Interviewer: The target is a STAS domain-containing protein: MTVKFEKEPHARHTMIRVSGRLRSKHLDELKVQLAEAQPRIVLDLNGVTLVDIEIVRFLNDCEDAGVELLNCRPYIREWMIRENEREE

The starting antibody Fv, numbered sequentially along each chain, is: VH: EVQLVQSGAEVKKPGSSVKVSCKASGGNSILSLFSWVRQAPGQGLEWMGAIVLFVDKTNYAQKFQGRVTITADESTSTAYMELSSLRSEDTAVYYCARGNYFLGYFKYWGQGTLVTVSS VL: NFMLTQPHSVSESPGKTVTISCTRSSGSIEDYFVQWYQQRPGSAPTTVIYEDSKRASGVPDRFSGSIDSSSNSASLTISGLKTEDEADYYCQSSTDDPTTQIFGGGTKLTVL

Predicted starting complex, target first:
Amino acid sequence: MTVKFEKEPHARHTMIRVSGRLRSKHLDELKVQLAEAQPRIVLDLNGVTLVDIEIVRFLNDCEDAGVELLNCRPYIREWMIRENEREE
Amino acid sequence: EVQLVQSGAEVKKPGSSVKVSCKASGGNSILSLFSWVRQAPGQGLEWMGAIVLFVDKTNYAQKFQGRVTITADESTSTAYMELSSLRSEDTAVYYCARGNYFLGYFKYWGQGTLVTVSS
Amino acid sequence: NFMLTQPHSVSESPGKTVTISCTRSSGSIEDYFVQWYQQRPGSAPTTVIYEDSKRASGVPDRFSGSIDSSSNSASLTISGLKTEDEADYYCQSSTDDPTTQIFGGGTKLTVL
Repeated sequence: MTVKFEKEPHARHTMIRVSGRLRSKHLDELKVQLAEAQPRIVLDLNGVTLVDIEIVRFLNDCEDAGVELLNCRPYIREWMIRENEREE
Repeated sequence: EVQLVQSGAEVKKPGSSVKVSCKASGGNSILSLFSWVRQAPGQGLEWMGAIVLFVDKTNYAQKFQGRVTITADESTSTAYMELSSLRSEDTAVYYCARGNYFLGYFKYWGQGTLVTVSS
Repeated sequence: NFMLTQPHSVSESPGKTVTISCTRSSGSIEDYFVQWYQQRPGSAPTTVIYEDSKRASGVPDRFSGSIDSSSNSASLTISGLKTEDEADYYCQSSTDDPTTQIFGGGTKLTVL
């Protein structure tokens, strides 16, 4: 299953568009994309249709670290909230 | 809320080493940037280096390359800075600071550790 | 490598406005976020401004930060000066490697 990362550099931020089924096996590549991007970082999740628990946890970590999440689907956002409360 | 608590003041002889600890009360996030900054008496802030475990990366200021080692122990939520081959000009207050790798600023500062190097 | 140059000292009367400059020697100031830290004597620094112009939690709105691309500089502006604003102020910025942190030389603010 293909996941696509598209970077758009702008002055003082980098947009990373993610599309596909974003699963834990893609986590290393997502980390590389984030580590190579100049802050501020915006992840556009409009094309992300499916995630697993490890991605949910990582997205919470990213948001806590100042990564902006755009177009996160409601079920993913709700899952992130519930998982963040459990970890707290 | 995170608090950074550093180890106590030290008096060292020239040629020796010092290791300063910095314990975070809220734990370490793998995405956090831990930095060490020193301030000699009457002088400004001087960055020494940083550690980010997220990308398995340490980065040292050129002035300290070869003398400074920055490490972290996630199990104890503690970062360390070790400076070797101490000289009198290394007398300073040493601060740890915790920032956000993706935002590039230090939100939390430790209280500072005075290291005095004298014969 | 780059430097951030600040005036050594500035002074102004209570109630007035002061601006502290921070000029970047190489690379464009607008490509890298600027932070401002306040340090009172005997205390650790605290964050006043991050991401050029955002105030840290608890910082009064009379503190503001700005960028001037034409002079390749950042500024910290403090309006309505109070005696408790007397402190050292440091700007800080980075490079394409965000783990690299460069501080300005610091500015002593005296409120007369």

Designer: All structures and outcomes here are computed predictions, not laboratory measurements.

Interviewer: With H: and L: marking the binder's heavy and light chains, and target residues unprefixed, does H:L103W+L:F33Y strengthen binding?

Designer: H:Leu103 rests on Gly66, and L:Phe33 on Arg12 and Arg40. No, predicted binding weakens. No reliable pose emerges, leaving the cause unclear.

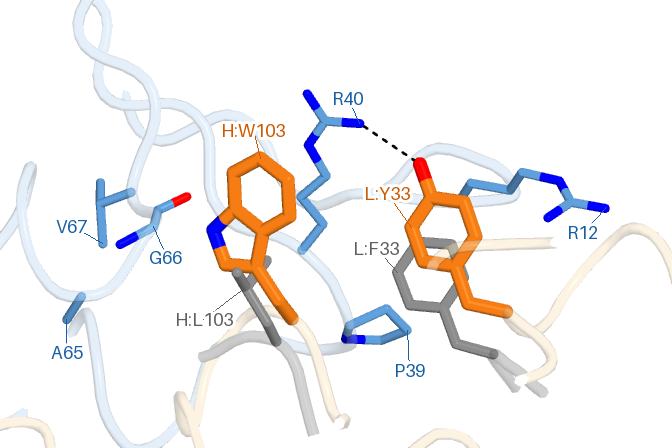
H:L103W+L:F33Y near Arg12, Arg40 and Gly66, with old side chains gray, new ones orange and target residues blue. Here and below, any dashes link polar atoms that lie close in one sampled model; some don't hold up in repeat predictions, and the text doesn't count them.

Interviewer: Would H:V55L+H:F102L make the binder better?

Designer: H:Val55 touches Ala35, while H:Phe102 covers Leu34, Ile41, Ala65 and Val67. Probably not; it looks worse. The binder's placement becomes uncertain, so keeping both residues hydrophobic is apparently insufficient.

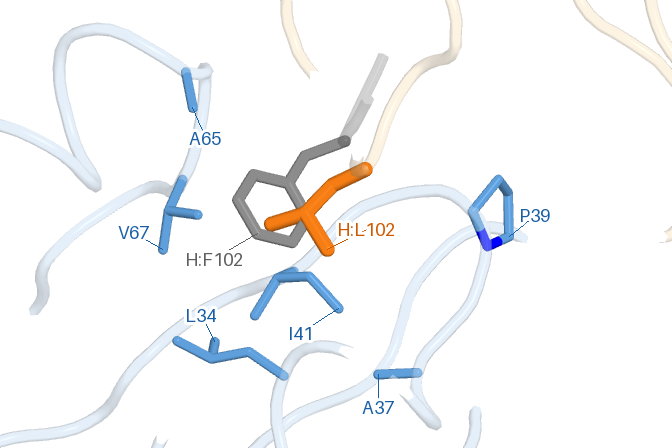
H:F102L near Leu34, Ile41, Ala65 and Val67.

Interviewer: Does H:F54I+L:E30G improve complementarity?

Designer: H:Phe54 lies against Lys31 and Ala35, and L:Glu30's backbone hydrogen-bonds to Arg12. No, modelled binding is unchanged. Isoleucine keeps only Lys31, while glycine preserves the hydrogen bond, which needs no side chain.

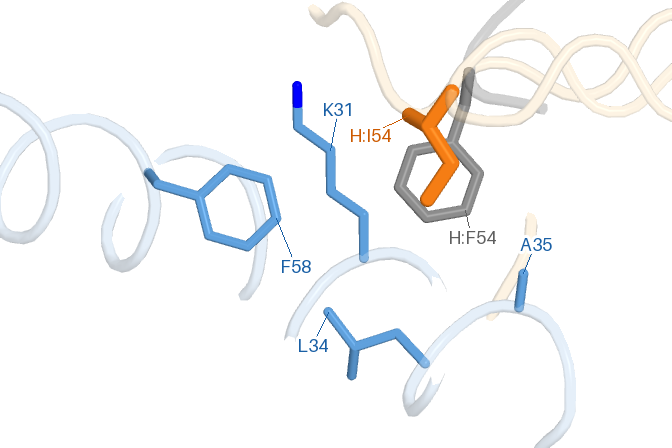
H:F54I near Lys31 and Ala35.

Interviewer: Is H:F54Y+L:Y32Q a better binder than the working design?

Designer: H:Phe54 meets Lys31 and Ala35; L:Tyr32 grazes Arg12 and Gln38. No, it's predicted to be poorer, without a dependable pose. Burying a new hydroxyl or losing a ring could be responsible.

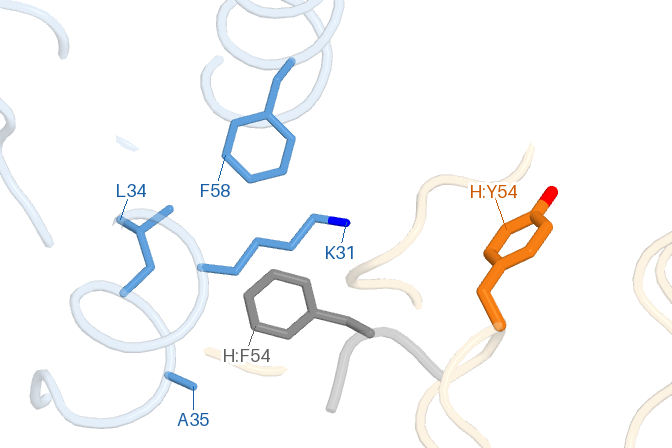
H:F54Y laid onto the earlier design's pose, near Lys31, Leu34 and Ala35.

Interviewer: Up, down or flat after H:F102V+H:L103S?

Designer: H:Phe102 covers the hydrophobic patch around Ile41, and H:Leu103 touches Gly66. Down, by prediction. The pose is unresolved; these smaller residues may surrender packing without gaining anything in exchange.

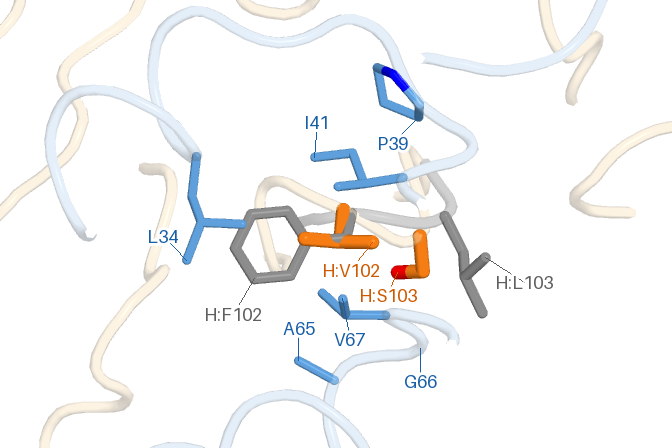
H:F102V+H:L103S near Ile41, Gly66 and Val67.

Interviewer: Does H:N100M+H:L103N bring stronger binding?

Designer: H:Asn100 touches Ala65 and hydrogen-bonds to its backbone, while H:Leu103 meets Gly66. No, computed binding weakens. The new contacts are uncertain, but methionine's side chain cannot donate that bond, and asparagine offers less nonpolar surface than leucine.

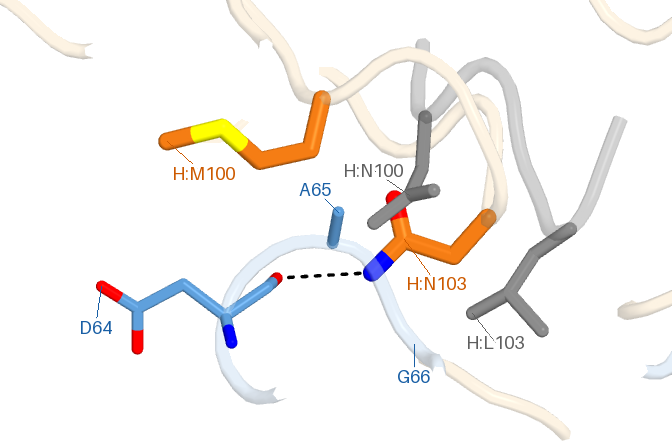
H:N100M+H:L103N near Asp64, Ala65 and Gly66.

Interviewer: Would H:L31Y+L:F33Y help?

Designer: H:Leu31 nestles against Asp61, Cys62 and Ala65, and L:Phe33 against Arg12 and Arg40. Probably not; it looks worse, so the starting sequence remains the working design. Tyrosine might crowd the helix around Cys62, though no trustworthy pose confirms it.

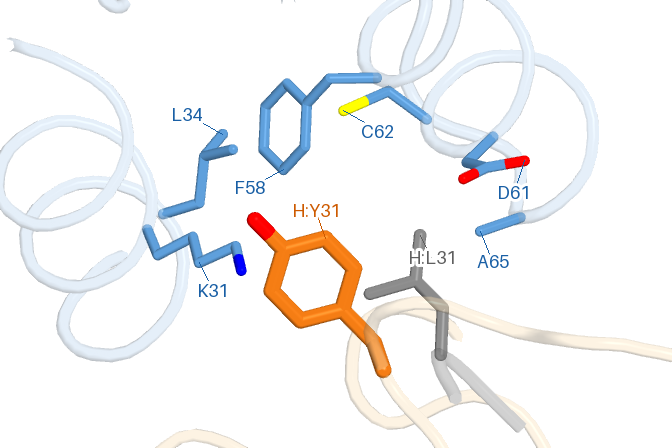
H:L31Y near Asp61, Cys62 and Ala65.

Interviewer: Does H:G99R+H:F102G improve the fit?

Designer: H:Gly99 has no stable contact; H:Phe102 covers Leu34, Ile41, Ala65 and Val67. Yes, predicted binding improves greatly, and this becomes the working design.

H:Gly102 forms backbone-to-backbone hydrogen bonds with Ile41 and Ala65, and H:Arg99 reaches Pro39. Elsewhere, H:Tyr101 gains Ile41, L:Thr95 makes a backbone hydrogen bond to Gln38, and L:Pro98 shifts from Pro39 to Ala37. Glycine probably lets this loop, CDR-H3, approach more closely than phenylalanine, leucine or valine allows, although the two substitutions' contributions cannot be separated.

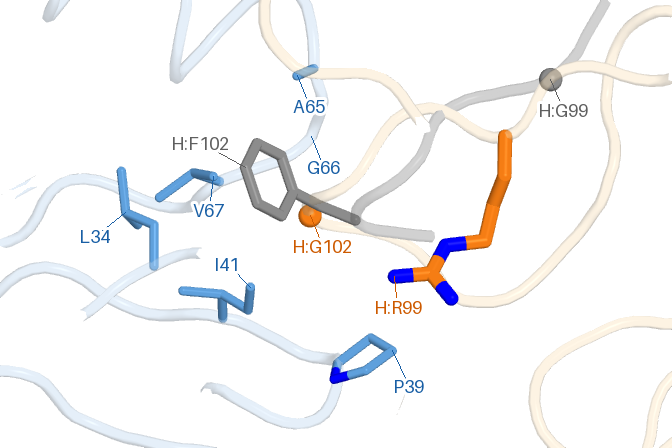
H:G99R+H:F102G near Pro39, Ile41 and Ala65.

Interviewer: Is the H:N100D+H:L103F version a better binder?

Designer: H:Asn100 now simply rests on Ala65, and H:Leu103 on Gly66. Yes, it's predicted to be better, and both substitutions carry forward. Aspartate keeps Ala65, while phenylalanine spans Gly66 and Arg40. L:Glu51 gains packing against Arg40, and H:Leu31 loses Ala65. An aromatic face suits arginine's flat charged group, which may help, but aspartate could also contribute.

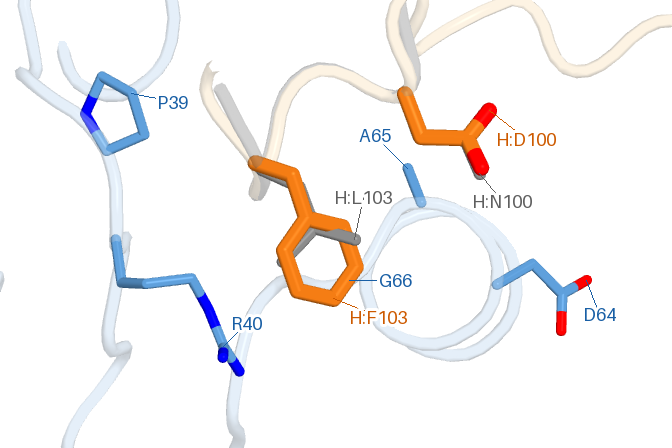
H:N100D+H:L103F near Arg40, Ala65 and Gly66.

Interviewer: Up, down or flat with H:R99H+L:D97R?

Designer: H:Arg99 only brushes Pro39 here, and L:Asp97 lacks a consistent partner. Sharply down, in the prediction. Neither replacement engages the target steadily. L:Pro98 loses Glu36, while H:Leu31 gains Ala65 and H:Tyr101 gains Leu34. These shifts don't explain so large a drop.

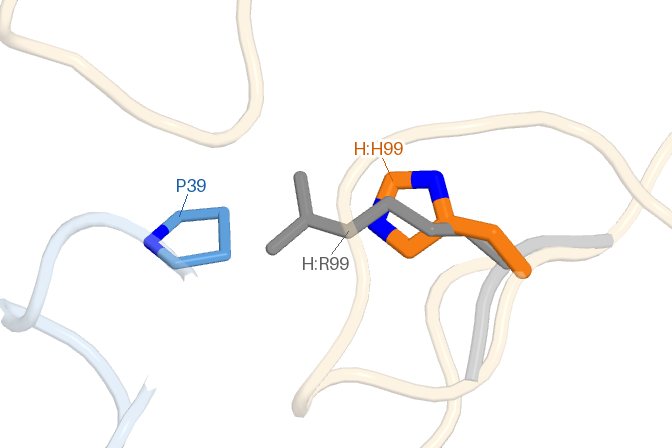
H:R99H near Pro39.

Interviewer: Does H:F103W+L:S94G give stronger binding?

Designer: H:Phe103 spans Arg40 and Gly66; L:Ser94 skims Gln38. No; predicted binding matches the working design, which stays. Tryptophan keeps both contacts and glycine makes no lasting one, suggesting the larger ring adds little.

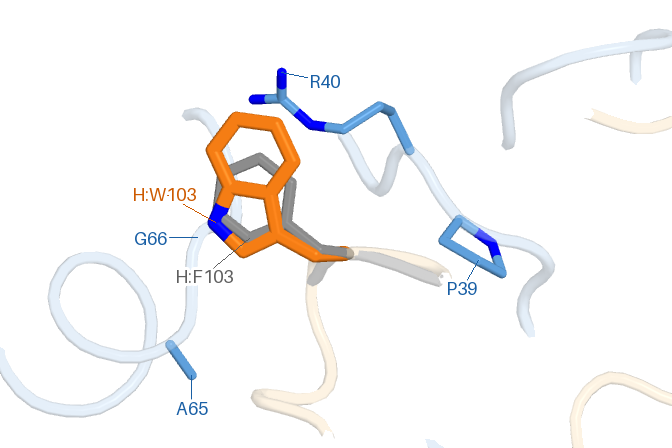
H:F103W near Arg40 and Gly66.

Interviewer: Would H:S29G+L:Y32W improve the binder?

Designer: H:Ser29 lightly touches Asp61 and Ala65, as L:Tyr32 does Arg12 and Gln38. Probably not; it looks unchanged. Glycine loses contact and tryptophan settles against Gln38, perhaps exchanging minor interactions.

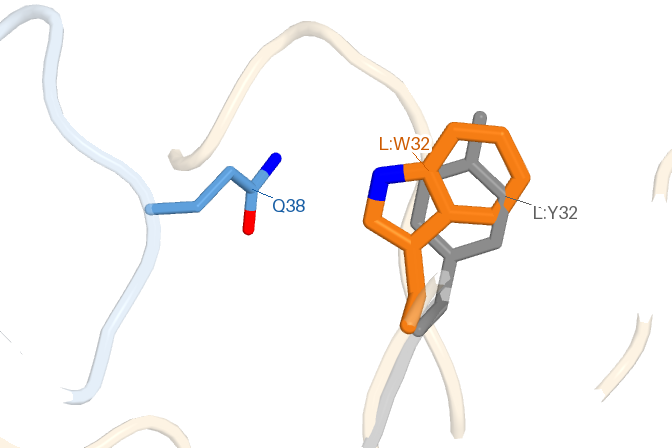
L:Y32W near Gln38.

Interviewer: Does H:L31V+H:D100Y improve complementarity?

Designer: H:Leu31 contacts Phe58, Asp61 and Cys62; H:Asp100 contacts Ala65. No, modelled binding worsens greatly. Valine keeps Phe58 but trades Asp61 and Cys62 for Ala65. H:Tyr100 retains Ala65, and H:Tyr101 gains Leu34. Valine may be too short, or the added tyrosine may strain CDR-H3.

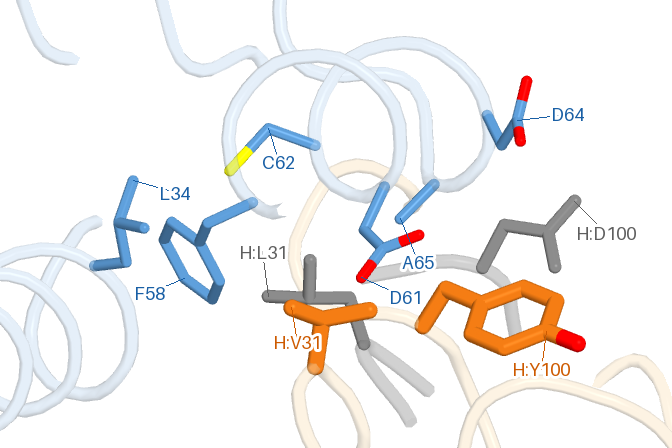
H:L31V+H:D100Y near Phe58, Asp61, Cys62 and Ala65.

Interviewer: Is L:I29P+L:D52E better than the working design?

Designer: Both original residues hold Arg12, L:Ile29 by a backbone hydrogen bond and L:Asp52 by a salt bridge. No, the designs are predicted to be on par. Proline scarcely reaches Arg12, but glutamate preserves the bridge, which may suffice.

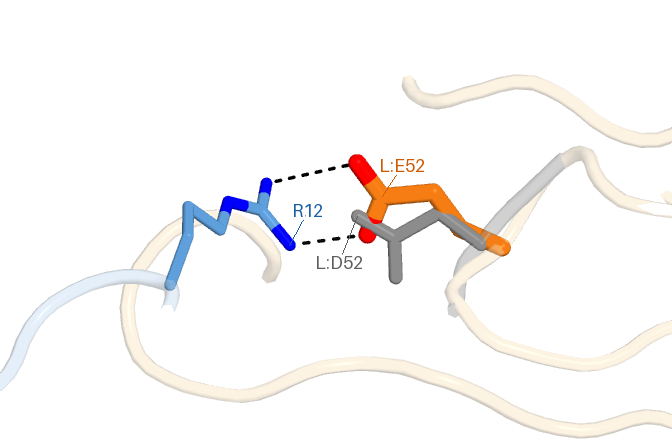
L:D52E near Arg12.

Interviewer: Up, down or flat for H:G102Y+L:D52W?

Designer: H:Gly102 bonds to the Ile41 and Ala65 backbones, and L:Asp52 pairs with Arg12. Computed binding is far down, with no settled pose. Tyrosine plausibly blocks the close approach, while tryptophan cannot form a salt bridge.

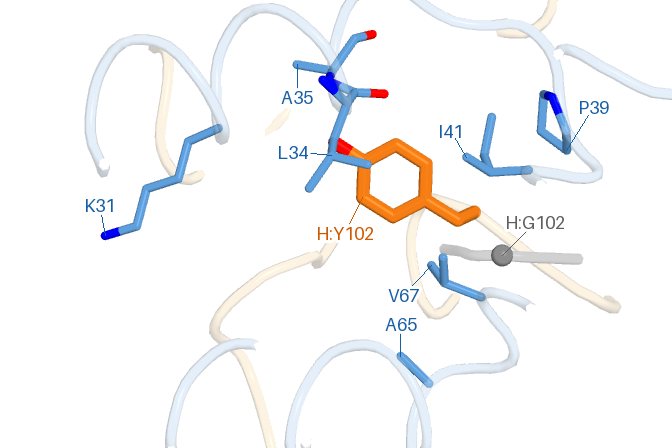
H:G102Y near Leu34, Ile41 and Ala65.

Interviewer: Does H:G102Y+L:E30W strengthen binding?

Designer: Both originals use their backbones, H:Gly102 for Ile41 and Ala65, L:Glu30 for Arg12. No, predicted binding weakens severely. Placement is again unreliable, even with L:Asp52 intact. That points toward the shared tyrosine, though it never appears alone.

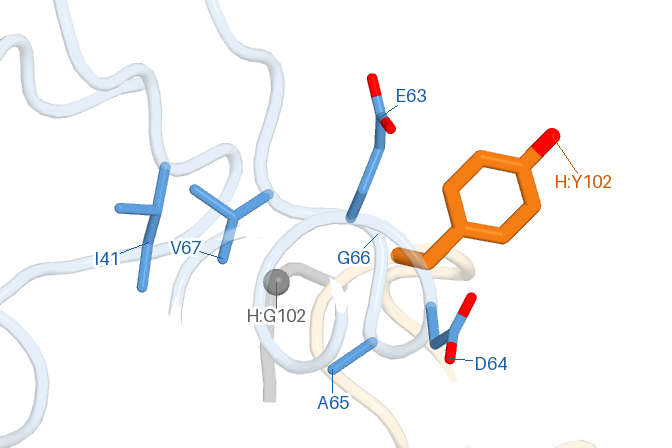
H:G102Y laid onto the earlier design's pose, near Ile41, Ala65 and Val67.

Interviewer: Would L:E30K+L:D96S make it better?

Designer: L:Glu30 bonds to Arg12, and L:Asp96 grazes Gln38. Probably not; it looks unchanged. Both contacts persist, and H:Ser29 gains Ala65 and a hydrogen bond to Asp61's backbone. The charge reversal is probably tolerated because Arg12 holds the main chain.

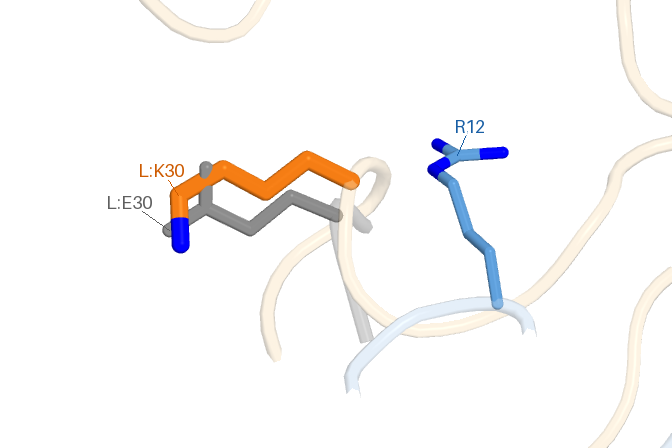
L:E30K near Arg12.

Interviewer: Does L:F33Y+L:K54N improve the interface?

Designer: L:Phe33 lies against Arg12 and Pro39, while L:Lys54 sits near the similarly charged Arg40. No, predicted binding is unchanged. Tyrosine keeps Arg12 and hydrogen-bonds to its backbone, and asparagine removes the like-charge pairing. Losing the Pro39 contact and L:Glu51's packing against Arg40 may offset those gains.

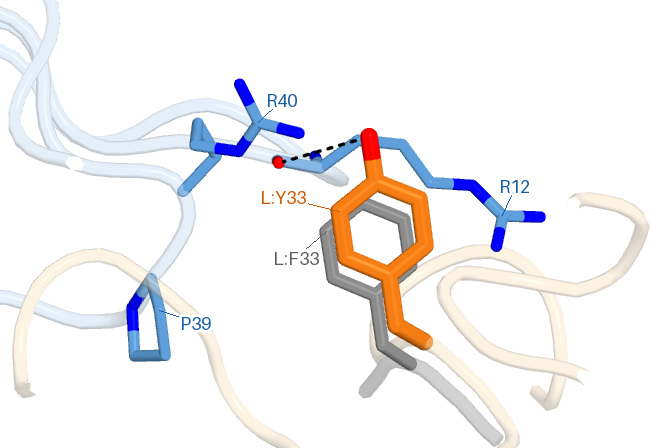
L:F33Y near Arg12, Pro39 and Arg40.

Interviewer: Which design is best overall?

Designer: The one carrying H:G99R+H:N100D+H:F102G+H:L103F, predicted to bind far better than the start, with a confidently modelled interface: VH: EVQLVQSGAEVKKPGSSVKVSCKASGGNSILSLFSWVRQAPGQGLEWMGAIVLFVDKTNYAQKFQGRVTITADESTSTAYMELSSLRSEDTAVYYCARRDYGFGYFKYWGQGTLVTVSS VL: NFMLTQPHSVSESPGKTVTISCTRSSGSIEDYFVQWYQQRPGSAPTTVIYEDSKRASGVPDRFSGSIDSSSNSASLTISGLKTEDEADYYCQSSTDDPTTQIFGGGTKLTVL

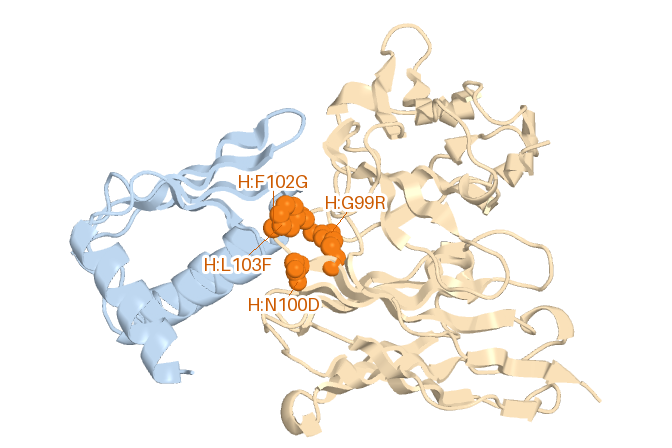
The final complex, with the target pale blue, the binder pale orange and side chains that differ from the start as orange spheres.

Interviewer: What does this target want from a binder?

Designer: The predictions favor a CDR-H3 that meets the target backbone to backbone, with H:Gly102 bonding to Ile41 and Ala65. Aromatic residues flank it: H:Tyr101 against Ala35 and Ile41, and phenylalanine or tryptophan at H:103 against Arg40 and Gly66. They also favor keeping H:Arg99 and H:Asp100, whose individual roles remain unresolved.

Around that loop, hydrophobic H:Leu31, H:Phe54 and H:Val55 cover the target's helices. The light chain supplies acidic partners, L:Glu51 for Arg40 and aspartate or glutamate at L:52 for Arg12. L:30 binds through its backbone and accepts glycine or lysine.

Because substitutions come in pairs, the cautions are inferences. The predictions disfavor resizing H:Leu31, placing small polar residues at H:103 and, above all, putting bulk at H:102.